# Supplementary Note: Mutations in a Nanobody Against a Tail Assembly Chaperone Protein

A lysine on a strand is the most distinctive residue of this site: a positive charge set among mostly small or nonpolar side chains. The target is a tail assembly chaperone protein, from a family that helps phage tails assemble, and the sequence shown may be one domain of it. The binder is a nanobody. Everything said here about structure or binding comes from computation; none of it has been measured.

Target sequence: MREAKTITLQDGERKFTFSIKPMSALKAERWLIRAAFALGGGLSSLTKDADATEIVKALSSVDYDKVAPLWDELLSCCEIVQGGATIPVDADTLDGKIDYPTTVFLLKAAAVQANFGFFGKGGFSHFLSTMRGVLTS

Starting binder sequence: QVQLVESGGGLVQAGGSLRLSCAASGSGFIPDSAGWYRQAPGKQRELVATISFGGITNYADSVKGRFTISRDNAKNTVYLQMNSLKPEDTAVYYCRHTGIFEDDGPDYWGQGTQVTVSS

A model of the two together, with the target as the first chain:
Amino acid sequence: MREAKTITLQDGERKFTFSIKPMSALKAERWLIRAAFALGGGLSSLTKDADATEIVKALSSVDYDKVAPLWDELLSCCEIVQGGATIPVDADTLDGKIDYPTTVFLLKAAAVQANFGFFGKGGFSHFLSTMRGVLTS
Amino acid sequence: QVQLVESGGGLVQAGGSLRLSCAASGSGFIPDSAGWYRQAPGKQRELVATISFGGITNYADSVKGRFTISRDNAKNTVYLQMNSLKPEDTAVYYCRHTGIFEDDGPDYWGQGTQVTVSS
């Protein structure tokens, strides 16, 4: 299982530290396939070197009902680290603790990077090309 | 092929101010964390200021309270506002971009811009 990653995000005057544990290989593959289907024709707007923020922007431009489960799964990879404890990230914790929507956007981007940054140069583009072939066949 | 271009350096009298800019150009995007480093003649390159992907800033003790790092994501540009400049601040200033996580993603450096502070 891949190692958890840690990131601190500024939320107005406050700081929150998140631990992000990448999904299992099978869950990550399924997530990518479902994201590719949700993007559909919008997949062509992503460059082959698209970074995590571009992926979040693209998915945020799609019908909410198609992508809501994808965001829920991605955010479930995250926990808030507070003192000696962790608090799961979900809609209730975000609504109760995070003041700014830009912080949520940055957390989503960090979660995408933690899960899919291993692709490196060309690997992500190869996967997207494969998905396009499936979508057009 | 991200290319980082620093600007805003020059000659200034002690007590003066300068604002450095680091703009990403080419076909790439701004990497996710950024910083400014400096190197005086005969010295090792040292950290001046960083701004993380999450907006967390950090400063070298020698510049705290005088320098401010900031970014404008719409312009893909990182800034260093330098106030109350001292002759000791004379150096070549380099901008650096790294990934969202310290151990992950690209590592780009600019070519540097000269800052000279006269007494």

Residues are numbered sequentially along each chain, so binder numbers may differ from antibody schemes.

The lysine is target Lys5. Around it, the target offers strand residues, including Ile7, Thr8, Leu9, Gln10 and Lys15, and helix residues, including Thr53, Leu106, Ala110 and Gln113. In the starting model, the binder's second loop (CDR2) places Phe53 against Thr53 and Leu106, and Ile56 against Thr8, Gln10 and Lys15, while Gly54 forms a backbone-to-backbone hydrogen bond with Gln10. In the third loop (CDR3), Ile100 and Phe101 rest on the helix around Ala110 and Gln113, with Phe101 also reaching Lys5, Ile7 and Ala114. Asp103 forms a salt bridge with Lys5, and Asp104 a hydrogen bond to Gln113. Each trial below alters the running best, which at first is this starting design.

## Trial 1: Gly54Ser

This CDR2 mutation replaces the glycine whose backbone hydrogen-bonds with the backbone of target Gln10. Serine adds a small polar side chain.

Variant Gly54Ser, scored against the target: a large predicted loss in affinity. The starting design remains the running best. The model gives no reliable placement for Ser54, so its contacts cannot be read. A likely reason is that even a small side chain takes up room that glycine leaves free.

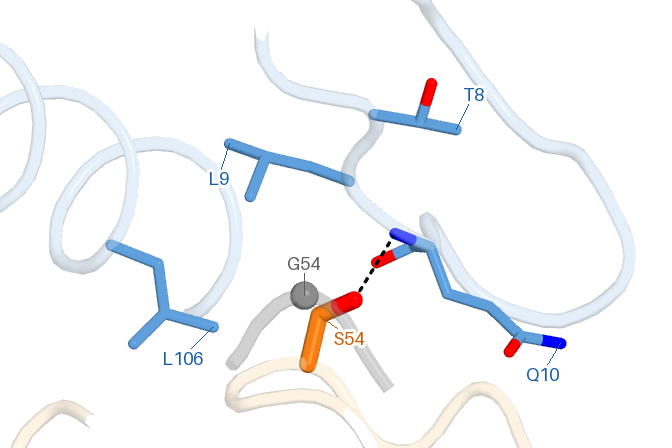
Gly54Ser near target residues Thr8, Leu9, Gln10 and Leu106, with the old side chain in gray, the new one in orange and the target's residues in blue. The close-ups each come from a single predicted structure, whose polar contacts are dashed; the text follows the consensus of the predictions, so the two can differ.

## Trial 2: Asp103Tyr

Asp103, in CDR3, forms the salt bridge with target Lys5. The mutation exchanges a small, negatively charged side chain for a large, uncharged aromatic one.

Computed for Asp103Tyr: much weaker binding to the target. The mutation is not carried forward. The position of Tyr103 is too uncertain to interpret. Tyrosine is bulkier than aspartate and has no negative charge to offer Lys5, and either difference could contribute.

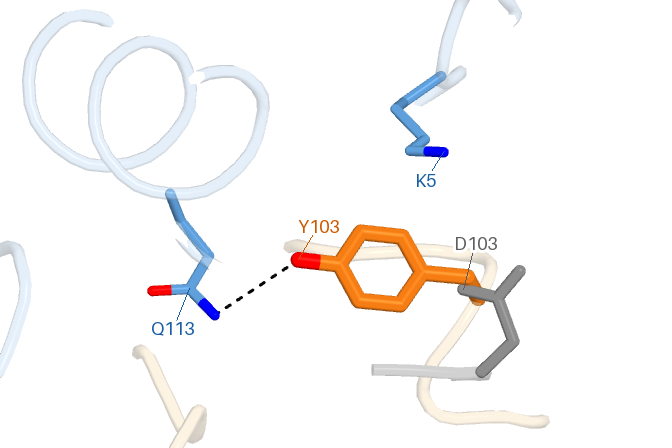
Asp103Tyr in CDR3, shown with target residues Lys5 and Gln113.

## Trial 3: Phe53Tyr, Ile56Ser and Ile100Leu

Three mutations arrive together. Phe53 lies against target Thr53 and Leu106; Ile56 covers Thr8, Gln10 and Lys15; Ile100, in CDR3, sits on Ala110 and Gln113. Tyrosine adds a hydroxyl to the ring, serine shortens the side chain and makes it polar, and leucine keeps the size of isoleucine but changes its shape.

The affinity of the triple variant for the target is estimated to be far lower than that of the running best, which stays unchanged. No dependable contacts emerge for the new residues. The loss of nonpolar surface at position 56 may contribute, but the trial cannot divide the effect among the three.

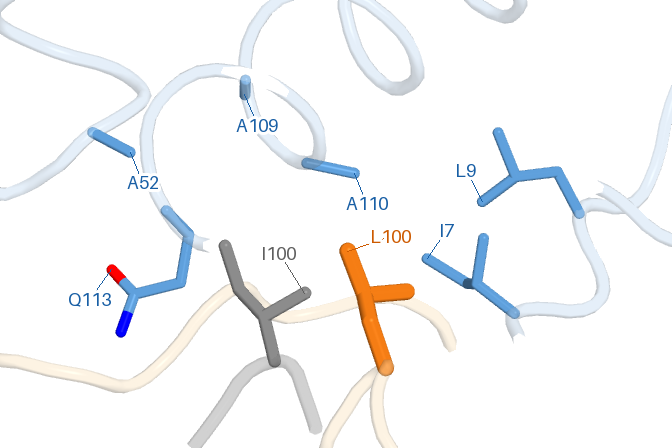
Ile100Leu, one of the three mutations, near target residues Ile7, Leu9, Ala52, Ala109, Ala110 and Gln113.

## Trial 4: Asp104Leu

Asp104 sits beside Asp103 in CDR3 and hydrogen-bonds to target Gln113. Leucine is nonpolar and cannot form that bond through its side chain.

Asp104Leu is annotated as probably a worse binder, a plain predicted loss, and the running best keeps Asp104. The binder shifts in the model. Leu104 now lies against Lys5, Gly117 and Phe118, Pro31 meets Thr53, and Ile100 touches Ala109 while its backbone hydrogen-bonds to Gln113. These new contacts apparently do not compensate for losing a charged, polar side chain near Lys5 and Gln113.

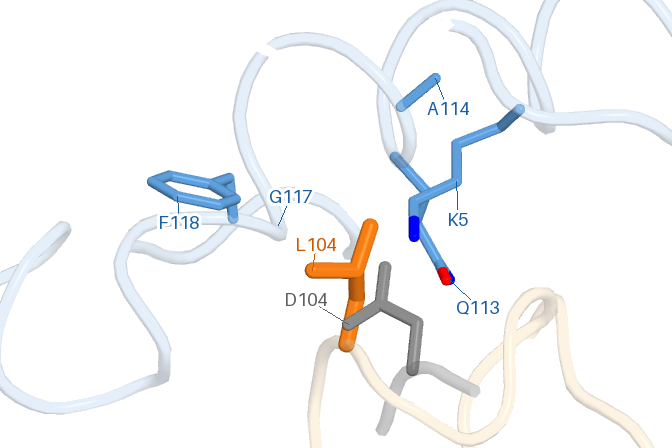
Asp104Leu with target residues Lys5, Gln113, Ala114, Gly117 and Phe118.

## Trial 5: Gly54Arg, Ile56Thr and Ile100Arg

Here Gly54, with its backbone bond to target Gln10, becomes a long, positively charged arginine. Ile56, packed over Thr8, Gln10 and Lys15, becomes the smaller, more polar threonine. Ile100, resting on Ala110 and Gln113, also becomes arginine.

With these three mutations, the binder is predicted to bind the target much less tightly. None is retained. The modelled placement is not trustworthy enough to assign new contacts. Two added positive charges near a site containing Lys5 and Lys15 are a plausible burden, though the individual contributions remain unknown.

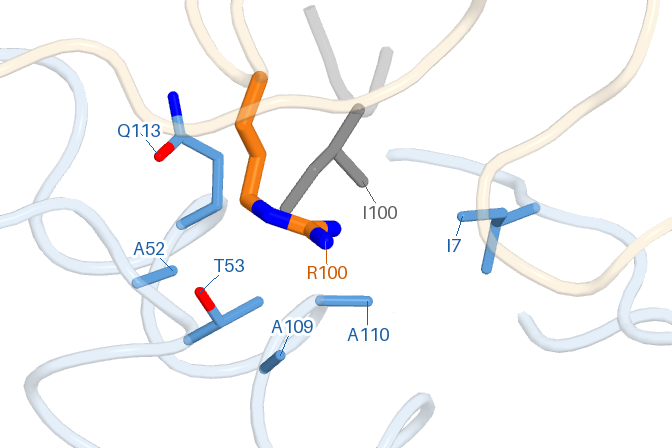
Ile100Arg, laid onto the earlier design's pose, near target residues Ile7, Ala52, Thr53, Ala109, Ala110 and Gln113.

## Trial 6: Phe29Leu

Phe29 belongs to the first loop (CDR1) and makes only marginal contact with target Asp51. Leucine is also nonpolar, but smaller and without a ring.

Variant Phe29Leu, scored against the target: no predicted change in affinity beyond a negligible difference. The running best keeps Phe29. Leu29 has the same marginal contact with Asp51, which fits the result: little was touching the target here, and little changes.

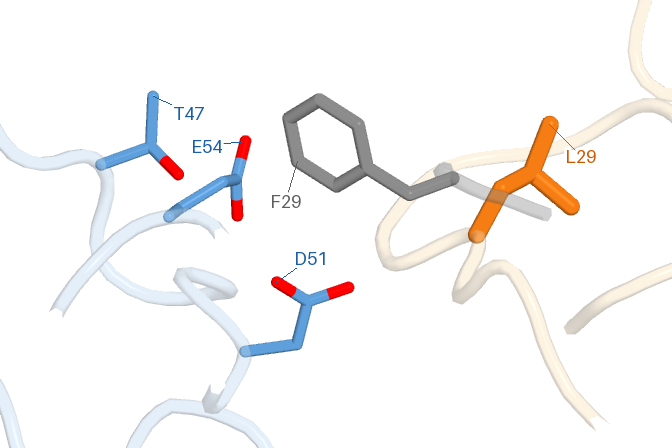
Phe29Leu in CDR1, with target residues Thr47, Asp51 and Glu54.

## Trial 7: Phe29Leu, Ile30Arg and Phe101Ala

Phe29Leu returns with two further mutations. Ile30, like Phe29, has only a slight contact with target Asp51. Phe101, by contrast, spreads over Lys5, Ile7, Ala110, Gln113 and Ala114. Alanine keeps almost none of that side chain, and arginine adds a positive charge at position 30.

Computed for this triple variant: much weaker binding to the target. The running best is unchanged. The new residues have no trustworthy placement. The loss of the broad aromatic surface of Phe101 is a reasonable suspect, but Ile30Arg changes alongside it and is not tested separately.

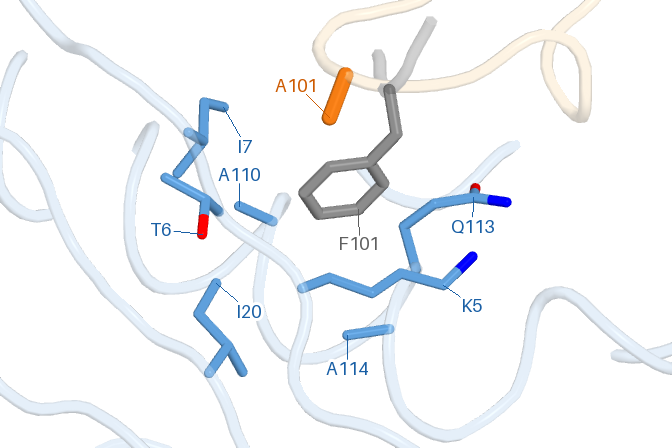
Phe101Ala in CDR3, with target residues Lys5, Thr6, Ile7, Ile20, Ala110, Gln113 and Ala114.

## Trial 8: Pro31Phe, Ala34Asn and Ser52Thr

In CDR1, Pro31 and Ala34 have no lasting contact with the target. In CDR2, Ser52 only grazes Thr8. The mutations bring a large aromatic ring to position 31, a polar amide to position 34 and one extra methyl group to position 52.

The affinity of this variant for the target is estimated to be higher than that of the running best. All three mutations are carried forward, making this the new running best. The binder shifts in the model, and Phe31 settles against Thr53, Val56, Phe105 and Ala109. Asn34 and Thr52 make no lasting contact. The added aromatic surface of Phe31 is a likely contributor, though this trial alone does not isolate it.

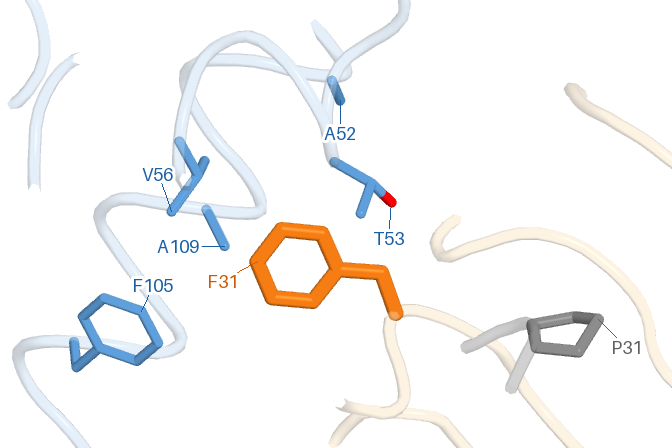
Pro31Phe, with the old binder laid onto the new pose, near target residues Ala52, Thr53, Val56, Phe105 and Ala109.

## Trial 9: Ser33Asn

Ser33, in CDR1, does not touch the target in the running best. Asparagine is larger but still polar and uncharged.

Ser33Asn is annotated as probably a neutral change, with predicted affinity about the same. It is not carried forward. Asn33 also stays clear of the target. Elsewhere, Phe101 gains contact with Thr6 while Phe31 loses Phe105, a small exchange consistent with little net effect.

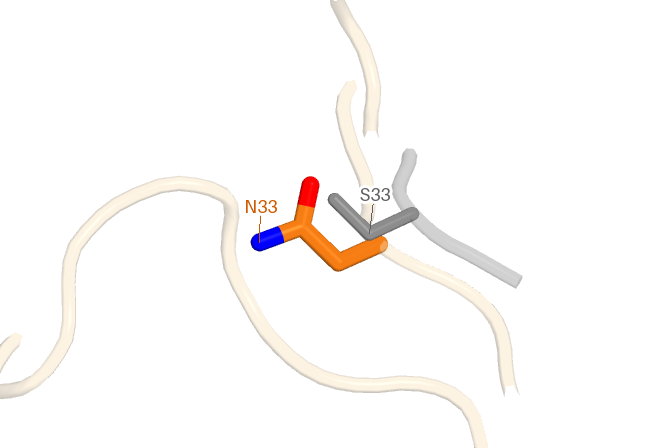
Ser33Asn in CDR1, with no target residue close enough to be drawn.

## Trial 10: Phe31Pro

This mutation restores the original proline at position 31 while leaving Asn34 and Thr52 in place. Phe31 lies against target Thr53, Val56, Phe105 and Ala109.

With Phe31Pro, the binder appears, by prediction, to bind the target less tightly. Phe31 stays in the running best. Pro31 retains only a faint contact with Asp51. Because this is a single mutation, it supports a favorable role for Phe31 itself, probably through its larger nonpolar surface.

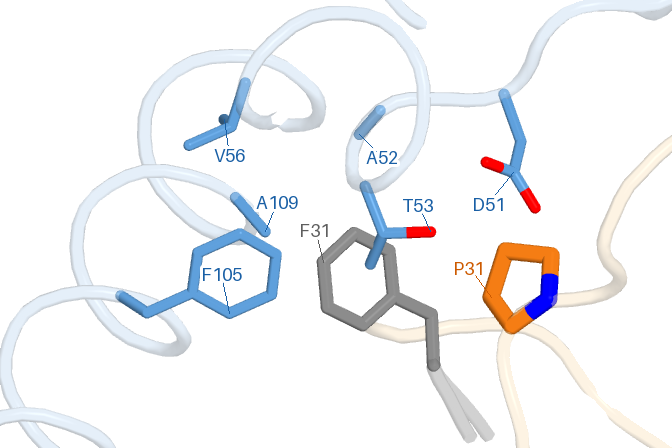
Phe31Pro with target residues Asp51, Ala52, Thr53, Val56, Phe105 and Ala109.

## Trial 11: Ile56Tyr

Ile56 packs over target Thr8, Gln10 and Lys15. Tyrosine is larger, aromatic and partly polar.

Variant Ile56Tyr, scored against the target: a large predicted loss in affinity. Ile56 is kept. Tyr56 still meets Thr8 and Lys15 but no longer Gln10. The greater bulk may fit poorly, although the lost contact alone does not explain so large an effect.

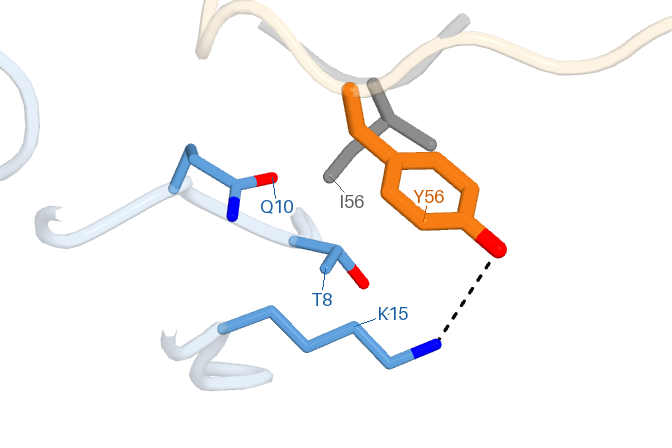
Ile56Tyr in CDR2, with target residues Thr8, Gln10 and Lys15.

## Trial 12: Phe31Pro, Thr52Ser and Gly54Ser

Phe31 contacts Thr53, Val56, Phe105 and Ala109 of the target; Thr52 has no lasting contact; Gly54 shares a backbone hydrogen bond with Gln10. The mutations return positions 31 and 52 to their starting residues and place serine at 54.

Computed for this combination: much weaker binding to the target. None of it is carried forward. Pro31 only brushes Thr53, and Ser52 remains out of contact. Ser54 touches Leu9, and its side chain hydrogen-bonds to the backbone of Gln10. That replacement bond evidently does not rescue the modelled binding, but the combined loss cannot be assigned to one mutation.

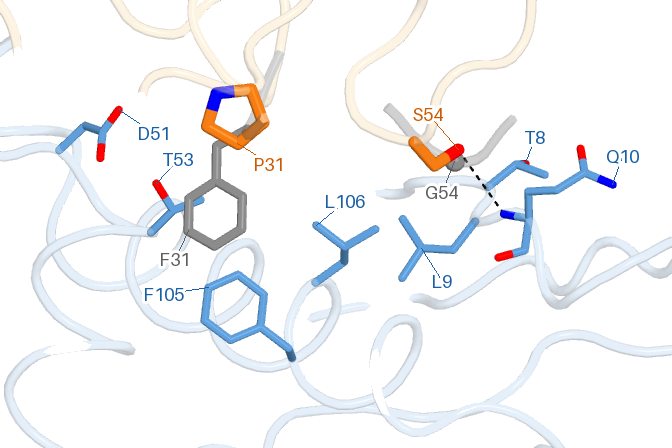
Phe31Pro and Gly54Ser with target residues Thr8, Leu9, Gln10, Asp51, Thr53, Phe105 and Leu106.

## Trial 13: Phe29Leu, Phe31Ile and Phe53Ser

In the running best, Phe29 now rests on target Thr53 and Lys57, Phe31 on Thr53, Val56, Phe105 and Ala109, and Phe53 on Ile7, Leu9 and Leu106. All three aromatic rings are removed, with serine also making position 53 small and polar.

The affinity of this variant for the target is estimated to be far lower than that of the running best, which remains as it was. The new side chains cannot be placed reliably. Losing so much aromatic surface together is a likely cause, without showing which ring matters most.

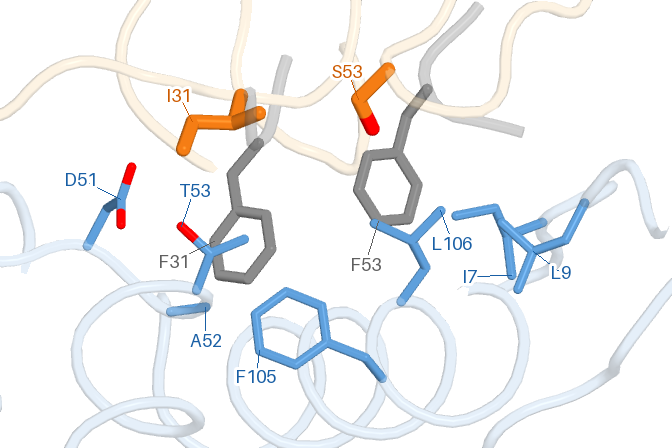
Phe31Ile and Phe53Ser with target residues Ile7, Leu9, Asp51, Ala52, Thr53, Phe105 and Leu106.

## Trial 14: Phe29Leu, Phe53Leu and Ile56Asn

Phe29 again starts against target Thr53 and Lys57, Phe53 against Ile7, Leu9 and Leu106, and Ile56 against Thr8, Gln10 and Lys15. Leucine preserves nonpolar character at 29 and 53, whereas asparagine makes position 56 polar.

The triple variant is annotated as probably a much worse binder, and the running best does not change. The model leaves the new contacts unresolved. Reduced nonpolar surface at position 56 may contribute, but the mutations are not separated.

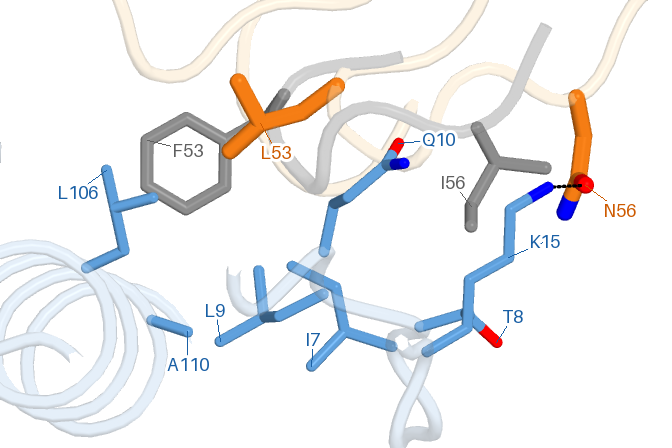
Phe53Leu and Ile56Asn with target residues Ile7, Thr8, Leu9, Gln10, Lys15, Leu106 and Ala110.

## Trial 15: Phe31Pro, Phe53Val and Ile56Tyr

Phe31 covers target Thr53, Val56, Phe105 and Ala109; Phe53 covers Ile7, Leu9 and Leu106; Ile56 covers Thr8, Gln10 and Lys15. Proline and valine are smaller than the rings they replace, while tyrosine is larger than isoleucine.

With these mutations, the binder is predicted to bind the target much less tightly. The running best keeps all three original residues. No new contact can be assigned with confidence. Phe31Pro and Ile56Tyr each lower predicted affinity when tested alone, so the result is consistent with those trials; the share due to Phe53Val is unknown.

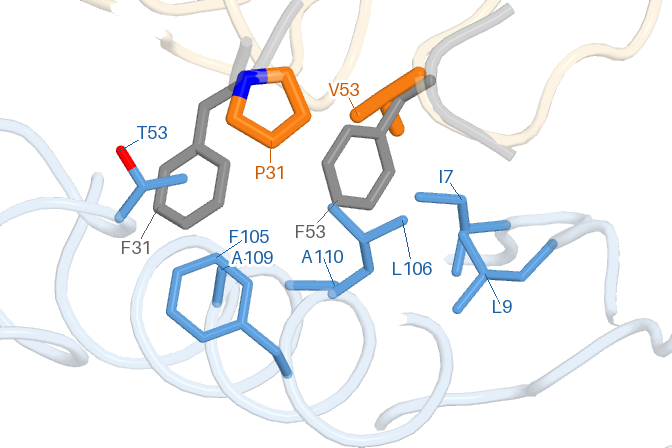
Phe31Pro and Phe53Val with target residues Ile7, Leu9, Thr53, Phe105, Leu106, Ala109 and Ala110.

## Trial 16: Asp32Thr

Asp32, next to Phe31 in CDR1, has no lasting contact with the target. Threonine removes its negative charge and keeps a small polar side chain.

Variant Asp32Thr, scored against the target: a predicted gain in affinity. The mutation is carried forward. Thr32 does not touch the target either. Elsewhere, Phe53 gains Ala110, Ile100 gains Ile7 and Phe101 gains Thr6, while Phe31 loses Phe105 and Asp103 loses its salt bridge with Lys5. The wider nonpolar contact may help, but the contacts do not show how position 32 brings it about.

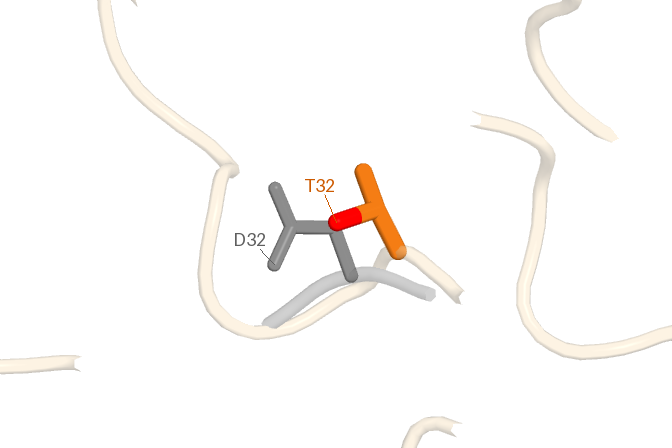
Asp32Thr in CDR1, with no target residue close enough to be drawn.

## Final design

The overall best is the variant from the last trial, carrying Pro31Phe, Asp32Thr, Ala34Asn and Ser52Thr. Its predicted affinity is far better than that of the starting design, and confidence in its modelled interface is moderate.

Final binder sequence: QVQLVESGGGLVQAGGSLRLSCAASGSGFIFTSNGWYRQAPGKQRELVATITFGGITNYADSVKGRFTISRDNAKNTVYLQMNSLKPEDTAVYYCRHTGIFEDDGPDYWGQGTQVTVSS

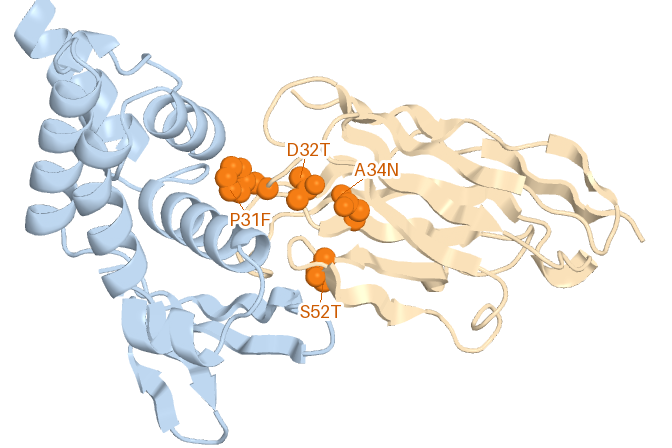
The whole final complex, with the target in pale blue, the binder in pale orange and the side chains that differ from the start as orange spheres.

## What this target wants from a binder

The predictions favor a broad nonpolar surface framed by a few polar contacts. At position 31, they favor phenylalanine, which reaches Ala52, Thr53, Ala109 and Gln113 in the final model; returning to proline alone costs predicted affinity. Asn34 and Thr52 arrived with Phe31, so their own value is unknown.

Position 53 carries a phenylalanine against Ile7, Leu9, Leu106 and Ala110. Tyrosine, serine, leucine and valine all appear there only in losing combinations, so keeping phenylalanine is prudent rather than proven. The same caution applies to Ile100 and Phe101, which cover the nonpolar ground around Ile7 and Ala110. At position 56, isoleucine is favored over Thr8, Gln10 and Lys15: tyrosine is much worse alone, while serine, threonine and asparagine fail only in company.

Position 54 should stay glycine, preserving the backbone bond with Gln10. Serine there is strongly disfavored by itself, and arginine fares no better within a combination.

Near Lys5, acidic side chains are the safer choice. Asp104 forms a salt bridge with Lys5 in the final model, and leucine in its place is predicted to be worse. Asp103 should not become tyrosine, yet its own salt bridge is absent from the final model, so that bond does not seem essential. At position 32, where nothing touches the target, threonine is favored over aspartate for reasons the contacts leave open.

The main things to avoid are side chains at position 54, bulk at position 56 and the loss of the aromatic ring at position 31.